Reading an antibody Fv interface with the LexA repressor

The starting design was an antibody Fv modelled against the LexA repressor from Maledivibacter halophilus, or possibly one domain of that protein.

Target sequence: MKLNDCHVNLYKAIKEYHTDNGYSPTVRELKDMCNYKSTSTVHGHLKVLEKAGYIEIGKRKSRSIKLL

Starting Fv: VH: QVQLQQSAAELARPGASVKMSCKASGYDIEDYAMHWIKQRPGQGLEWIGYIDLNIDSIEYNQKFRDKTTLTADKSSSTAYMQLSSLTSEDSAVYYCARFDPILRVLAYWGQGTLVTVSA VL: QAVVTQESALTTSPGETVTLTCRSSTGAITEDNHANWVQEKPDHLFTGLIGGTSNRVPGVPARFSGSLIGDKAALTITGAQTEDEAIYFCALTHELITVFGGGTKLTVL

Folding the sequences together gives this model.
């Protein structure tokens, strides 16, 4: 599955956050880090990253983005 | 059918460099990470690193970081590995292998490129 | 740095069930280690068999299965065939970073 620049930037932000902190960012933190207008855009990009096999998203949990 | 065709065997002198290729067919090399692996005679496999054009990421095993440069060219569907400052320890067969991110396996391998470093 | 350990060699017979194991020096292998299994046949013919612990690559015979057993990843061949004589490598992959085991030479007599 081909990713666009928005997906790649989000993936890199997730990876950097894990490296710096040792745990997952929240969706709101990603929105602010990547200068998105809404968390709904972030959720959309996360779904693409999950479908491409780079992350797994836990249901009903904050800080549940797992790097695969 | 996914196929990885590697370049021909190399004979090189100590201190030289070699650049080998891995031509991918049956898929778009931008969509999957390409891994490189070393096998010395009678020994197991050593992971060298990967290049993933989809996320613009290159990572090396620390052992190979100063030895190895990974590149790729989408237009020719070819990944490359350059080995520098060759020593006898670099004599091995080198493989490219495509990682499947859904099955989570190095599913498809090239046939290997033999590098012989001889004084 | 993780060291991945496998049996050096195993011998089985046609029709028997054999299990190869894979252990990590850093702790128990879990689904998050994405254990994957690769077969090497003569001459230097490598193919992926199993990934993500248990996912069979399309075209791989159903006699090959992957699992976690205790702290280890396992490759089981149910009803081994003479053509299964090969070297089998375990690998652990996380964020594409990969560590190979030493390989198990399986002899089928």
């Amino acid at each position: 599955m081909k990713l666009n620049d928005c997906h790649v930037n989000l993936y890199k932000a997730i990876k950097e956050y894990h490296t710096d902190n040792g745990y997952s960012p929240t969706v709101r933190e990603l929105k602010d880090m990547c200068n998105y207008k809404s968390t709904s855009t972030v959720h959309g990009h996360l779904k693409v990253l999950e479908k491409a096999g780079y992350i797994e998203i836990g249901k009903r949990k904050s800080r549940s983005i797992k790097l695969l | 059918q996914v196929q990885l065709q590697q370049s021909a065997a190399e004979l090189a002198r100590p201190g030289a460099s070699v650049k080998m290729s891995c031509k991918a067919s049956g898929y778009d090399i931008e969509d999957y990470a390409m891994h490189w692996i070393k096998q010395r005679p009678g020994q197991g496999l050593e992971w060298i690193g990967y290049i993933d054009l989809n996320i613009d990421s290159i990572e090396y095993n620390q052992k190979f970081r100063d030895k190895t440069t990974l590149t790729a060219d989408k237009s020719s569907s070819t990944a490359y590995m350059q080995l520098s400052s060759l020593t006898s320890e670099d004599s091995a067969v080198y493989y490219c292998a495509r990682f499947d991110p859904i099955l989570r396996v190095l599913a498809y391998w090239g046939q290997g490129t033999l590098v012989t470093v001889s004084a | 740095q993780a060291v991945v350990t496998q049996e050096s060699a195993l011998t089985t017979s046609p029709g028997e069930t054999v299990t190869l194991t894979c252990r990590s020096s850093t702790g128990a292998i879990t689904e998050d280690n994405h254990a994957n299994w690769v077969q090497e046949k003569p001459d230097h013919l490598f193919t992926g068999l199993i990934g993500g612990t248990s996912n069979r690559v399309p075209g791989v015979p159903a006699r090959f299965s992957g699992s976690l057993i205790g702290d280890k990843a396992a490759l089981t061949i149910t009803g081994a065939q003479t053509e299964d004589e090969a070297i089998y490598f375990c690998a652990l992959t996380h964020e594409l970073i990969t560590v190979f085991g030493g390989g198990t030479k399986l002899t089928v007599l």

H: and L: mark the antibody's heavy and light chains, and residues without a prefix are the target's. Numbering runs sequentially along each chain, with no antibody scheme applied. All structures and binding effects here were computed, and none was measured.

The heavy chain sat against the target's N-terminal region. H:Glu30 in CDR-H1 formed a salt bridge with Lys2. In CDR-H2, H:Asp52 hydrogen-bonded to Tyr54, H:Asn54 bonded to the backbone of Met1 and Leu3, and H:Ile55 lay against Tyr11 and Tyr54. H:Arg104 in CDR-H3 reached the Gly53 backbone and Leu68. The light chain held the C-terminal end, with L:Asp32 paired with Lys66, L:His34 against Leu68, and L:Glu95 alongside Leu67.

Each mutation was made on the best design so far, called the template, and judged against it.

1. The first design changed H:Asn54 to Asp. The asparagine had rested on Leu3 and hydrogen-bonded to the backbone of Met1 and Leu3. Predicted binding was greatly diminished, and the model could not settle on a pose. Aspartate has nearly the same shape but lacks the amide NH2, so losing a hydrogen-bond donor and placing a charge beside the backbone were plausible causes.

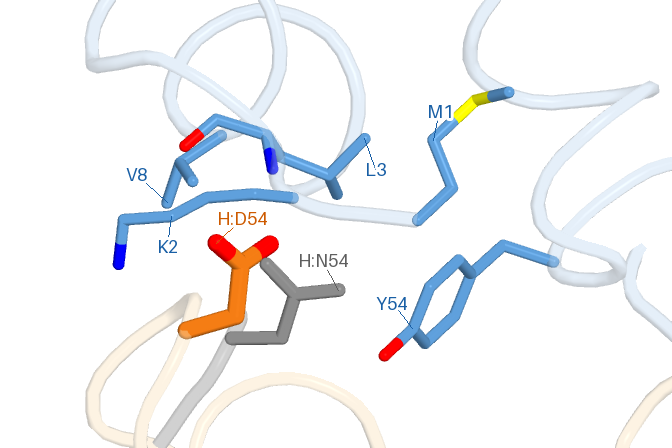
H:Asn54 to Asp laid onto the template's pose near Met1, Leu3 and Tyr54, with the old side chain gray, the new one orange and target residues blue. Only one of the repeated predictions is pictured each time, with dashes for its possible hydrogen bonds; the text counts only contacts that most of the models share.

2. H:Asp52 to Pro replaced a residue that both touched Tyr54 and hydrogen-bonded to it. Bearing this mutation, the Fv was predicted to bind far less strongly, with no reliable placement on the target. Proline's side chain cannot accept a hydrogen bond, and its ring may also have distorted CDR-H2.

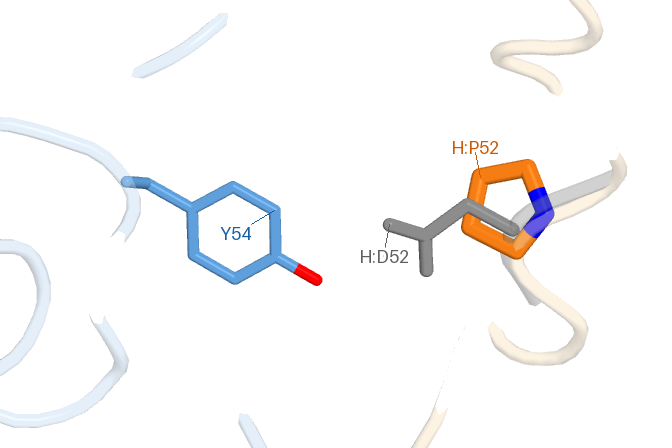
H:Asp52 to Pro laid onto the template's pose, beside Tyr54.

3. L:Glu95 to Gln altered a CDR-L3 residue that lay against Leu67 and shared a backbone-to-backbone hydrogen bond with Leu68. Following the mutation, the complex showed essentially unchanged predicted binding, and the template stayed. Glutamine kept both interactions, suggesting that the negative charge had contributed little.

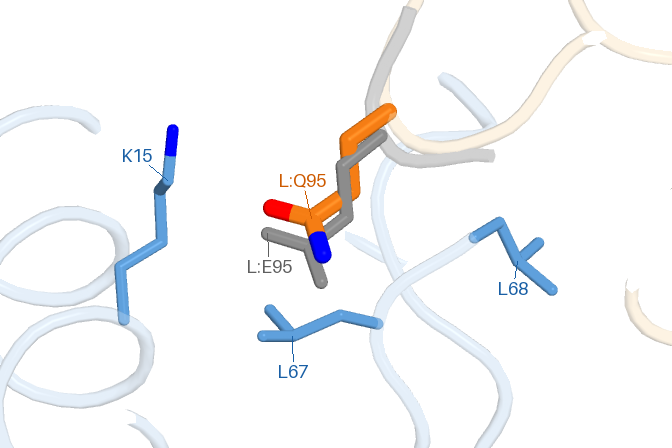
L:Glu95 to Gln, with Lys15, Leu67 and Leu68.

4. Next came L:Glu95 to Met, at the same position beside Leu67 and Leu68. Predicted binding was enhanced, and this design became the template. Methionine preserved the Leu67 contact and the backbone bond while also reaching Lys15 on the target's helix. Its flexible, nonpolar side chain probably suited the surface made by leucine and the hydrocarbon stem of lysine better than a polar tip did.

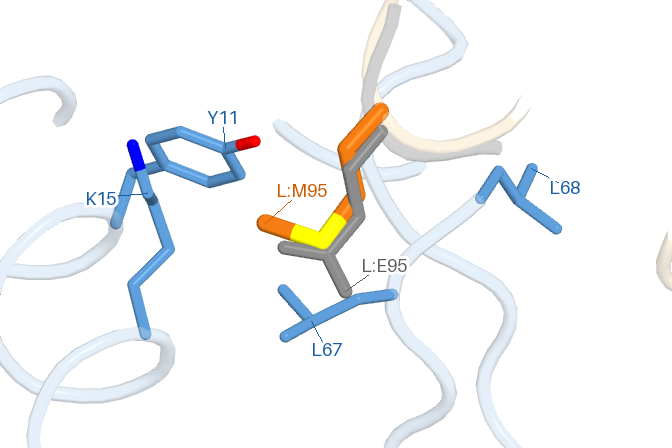
L:Glu95 to Met, with Tyr11, Lys15, Leu67 and Leu68.

5. H:Arg104 to Leu changed a residue that, in the new template, leaned on Leu68 and hydrogen-bonded to the backbone of both Gly53 and Leu68. The resulting Fv was expected to bind much less strongly, and no dependable pose emerged. Leucine is shorter and cannot donate hydrogen bonds from its side chain, so it presumably could not tie those parts of the target together.

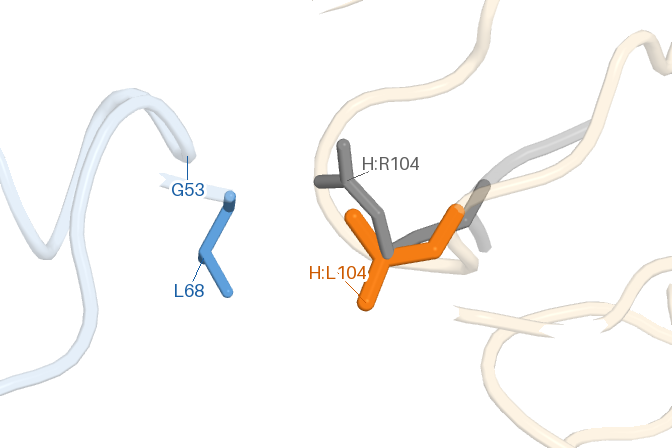
H:Arg104 to Leu, with Gly53 and Leu68.

6. L:Met95 to Tyr put a ring where methionine had touched Lys15 and Leu67 and made the backbone bond to Leu68. The modelled complex showed severely impaired binding. Only the Leu67 contact survived at this position, perhaps because the rigid ring displaced the loop. New salt bridges from H:Asp31 to Lys2 and H:Asp56 to Lys12, plus contact between H:Ile55 and Val8, did not compensate.

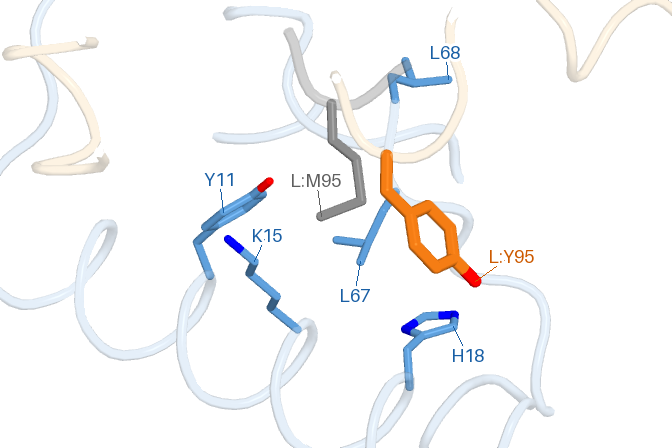
L:Met95 to Tyr, with Tyr11, Lys15, His18, Leu67 and Leu68.

7. H:Ile55 to Val shortened the side chain nestled against Tyr11 and Tyr54. Computed binding was diminished. Valine still touched both tyrosines, so the contacts alone did not explain the drop. With one carbon fewer, it may have filled the space less snugly.

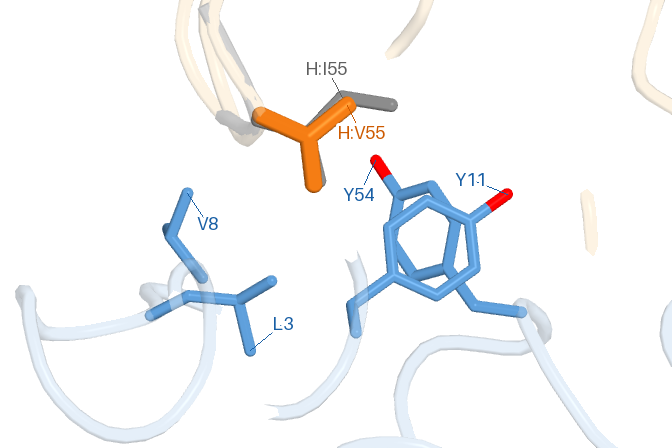
H:Ile55 to Val, with Leu3, Val8, Tyr11 and Tyr54.

8. H:Ile55 to Phe enlarged that same side chain beside Tyr11 and Tyr54. With this mutation, the Fv was predicted to bind far more weakly, and its position on the target became uncertain. An aromatic ring was probably too bulky or the wrong shape. Together with valine, this suggested a hydrophobic site closely matched to isoleucine.

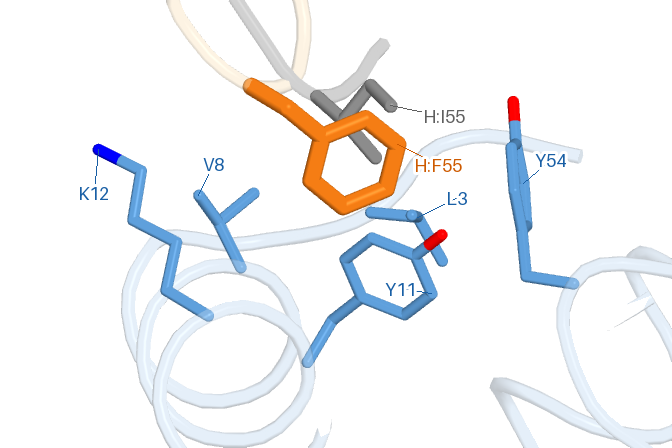
H:Ile55 to Phe, with Leu3, Val8, Tyr11, Lys12 and Tyr54.

9. H:Arg104 to Phe exchanged the arginine bridging Gly53 and Leu68 for an aromatic residue. Afterward, the complex showed impaired binding in the prediction. Phenylalanine stayed against Leu68 but made neither backbone hydrogen bond. Elsewhere, H:Asp56 gained a salt bridge and a backbone hydrogen bond with Lys12, and H:Glu59 paired with Lys15. Those gains may have made the loss smaller than with leucine.

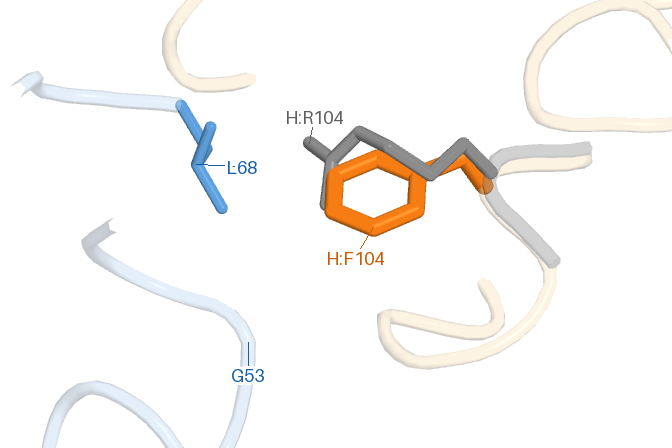
H:Arg104 to Phe, with Gly53 and Leu68.

10. H:Asp52 to Leu revisited the residue hydrogen-bonded to Tyr54. Predicted binding fell sharply, leaving no trustworthy pose. Leucine is roughly aspartate's shape and lacks proline's backbone constraint, so the two results together pointed to the missing carboxylate as the likely problem.

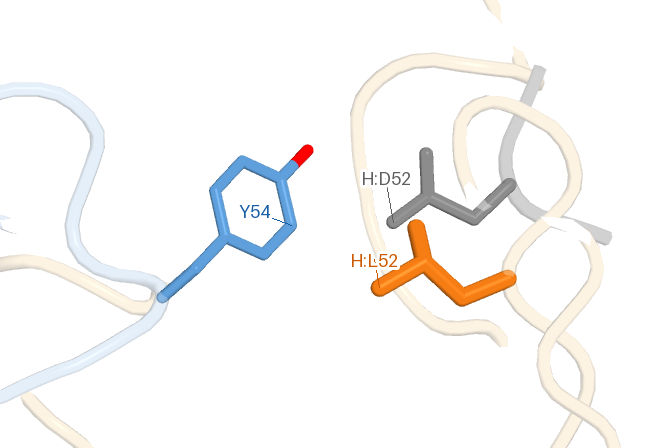
H:Asp52 to Leu, beside Tyr54.

11. H:Asp31 to Ser changed a CDR-H1 residue that only grazed Met1 and Lys2. Carrying serine, the Fv was predicted to bind more strongly, and it became the template, with L:Met95 retained. Serine was just as peripheral, but H:Asn54 gained a hydrogen bond to Tyr54. The benefit may therefore have been indirect, with a smaller, neutral residue letting the neighbouring loop settle better.

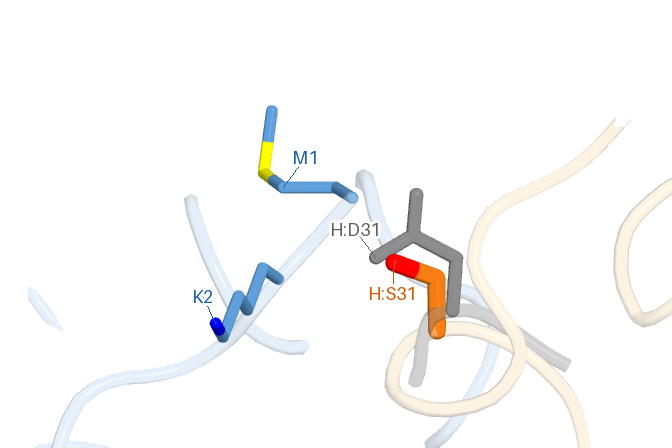
H:Asp31 to Ser, with Met1 and Lys2.

12. H:Ile102 to Leu swapped isomers at a CDR-H3 position in only faint contact with Lys51 and Gly53. Modelled binding was about the same, so the mutation was not kept. Leucine remained marginal, while H:Asn54 picked up contact with Lys2 and lost its bond to Tyr54. Side-chain branching seemed to matter little at this edge.

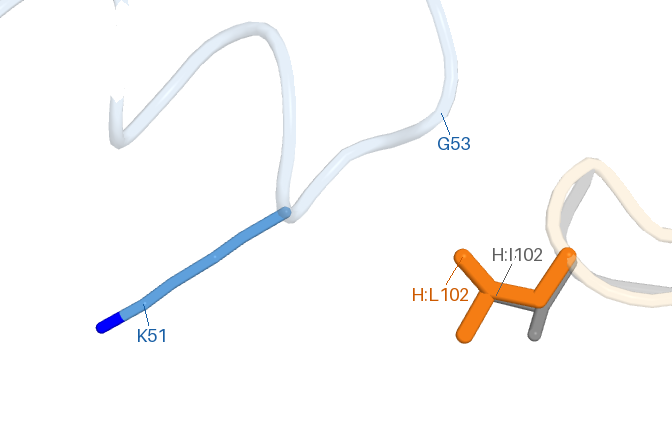
H:Ile102 to Leu, with Lys51 and Gly53.

13. H:Arg104 to Trp placed the largest aromatic side chain where arginine had bonded to the Gly53 and Leu68 backbone. Computed binding was greatly reduced. Tryptophan touched Leu68 but restored neither bond, despite its ring NH, and L:Asp32 lost its close packing with Lys66. The rigid ring probably could not aim its donor as arginine did.

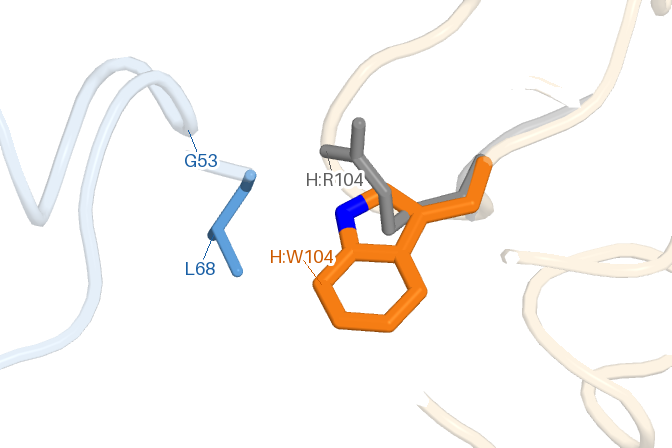
H:Arg104 to Trp, with Gly53 and Leu68.

14. H:Arg104 to Ser tried a small polar residue at the same link to Gly53 and Leu68. This Fv was expected to bind much less strongly. Serine made no lasting contact with the target, and new contacts from H:Pro101 to Ala52 and Gly53 did not make up for it. The position apparently needed reach as well as hydrogen-bond donors.

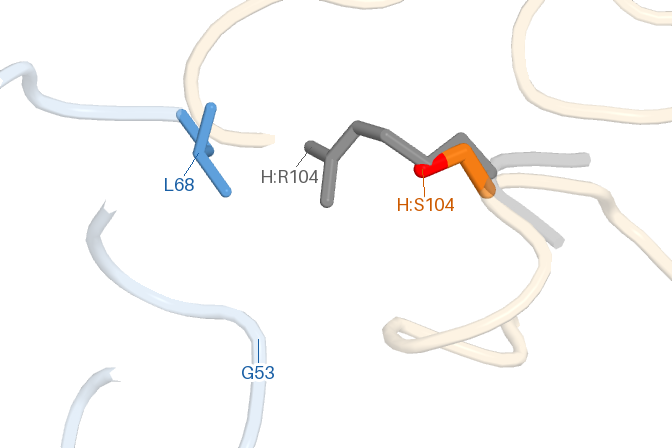
H:Arg104 to Ser, with Gly53 and Leu68.

15. H:Asn54 to Ile replaced an amide that rested on Leu3 and now bonded to Tyr54 as well as the Met1 and Leu3 backbone. Following the change, predicted binding was badly impaired. Isoleucine touched Leu3 and Tyr54 but made no hydrogen bonds, which was the likely cost. H:Asp52 also lost its packing against Tyr54, and a new salt bridge from H:Asp28 to Lys2 was not enough to offset the losses.

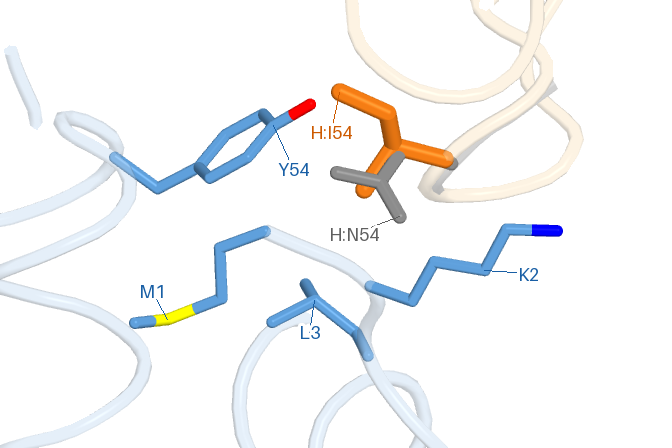
H:Asn54 to Ile, with Met1, Lys2, Leu3 and Tyr54.

16. L:Asp32 to Arg reversed the charge of a CDR-L1 residue that lay against Lys66 and formed a salt bridge with it. Binding was strongly diminished in the model. Arginine still touched Lys66, putting like charges close together, so repulsion probably replaced attraction. In the heavy chain, H:Asn54 gained packing against Tyr54 while H:Asp52 lost it.

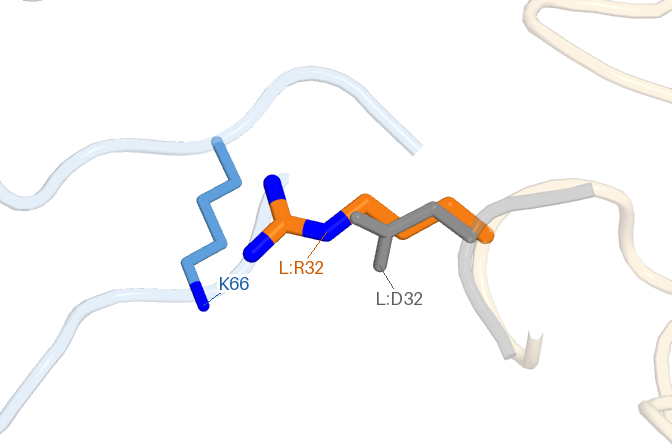
L:Asp32 to Arg, beside Lys66.

17. H:Asn54 to Arg lengthened the residue bonded to Met1, Leu3 and Tyr54. Bearing arginine, the Fv was predicted to bind less strongly, though the drop was smaller than with aspartate or isoleucine. Arginine touched Leu3 and Tyr54, kept the Tyr54 hydrogen bond and reached the Ala52 backbone. However, the Met1 and Leu3 backbone bonds disappeared, and H:Glu30 no longer nestled against Lys2. Its donors seemed to offer a partial substitute, but it was probably too long for asparagine's role.

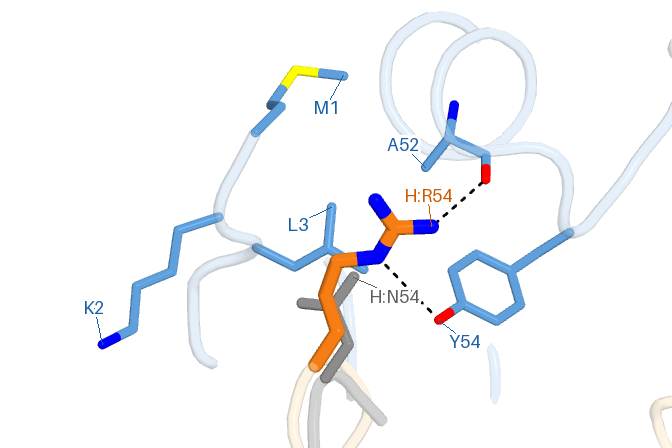
H:Asn54 to Arg, with Met1, Lys2, Leu3, Ala52 and Tyr54.

The best design overall was design 11, combining L:Glu95 to Met with H:Asp31 to Ser. It was predicted to bind better than the start, with a confidently modelled interface in which L:His94 also bonded to the Leu67 backbone and touched Leu68.

Final Fv: VH: QVQLQQSAAELARPGASVKMSCKASGYDIESYAMHWIKQRPGQGLEWIGYIDLNIDSIEYNQKFRDKTTLTADKSSSTAYMQLSSLTSEDSAVYYCARFDPILRVLAYWGQGTLVTVSA VL: QAVVTQESALTTSPGETVTLTCRSSTGAITEDNHANWVQEKPDHLFTGLIGGTSNRVPGVPARFSGSLIGDKAALTITGAQTEDEAIYFCALTHMLITVFGGGTKLTVL

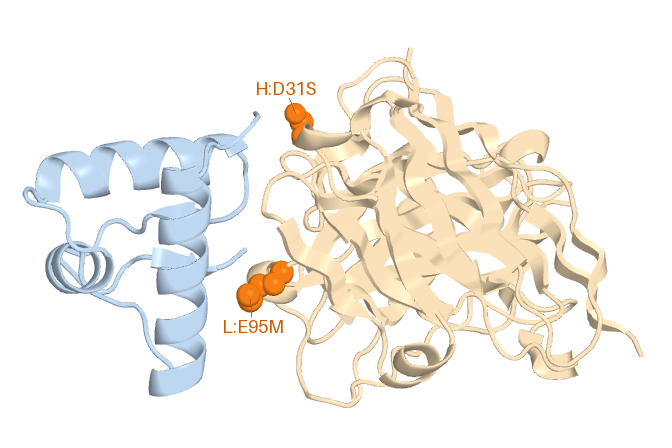
The final complex, with the target pale blue, the Fv pale orange and side chains differing from the start as orange spheres.

For this target, the predictions favored precise hydrogen bonding: a short, neutral amide at H:54 for the Met1 and Leu3 backbone, a carboxylate at H:52 for Tyr54, and arginine at H:104 for the Gly53 and Leu68 backbone. Every replacement tried at those positions lowered predicted binding. The models also favored isoleucine at H:55 against Tyr11 and Tyr54, flexible methionine at L:95 against Lys15 and Leu67, and an acid at L:32 facing Lys66. The H:Glu30 salt bridge to Lys2 remained, though that position was never varied. At the rim, serine was preferred to aspartate at H:31, and H:102 tolerated leucine.

The predictions argued against aromatic rings at H:55, L:95 and H:104, and against a positive charge beside Lys66. They also discouraged trading hydrogen bonds to the target's backbone for hydrophobic contact or for extra salt bridges elsewhere.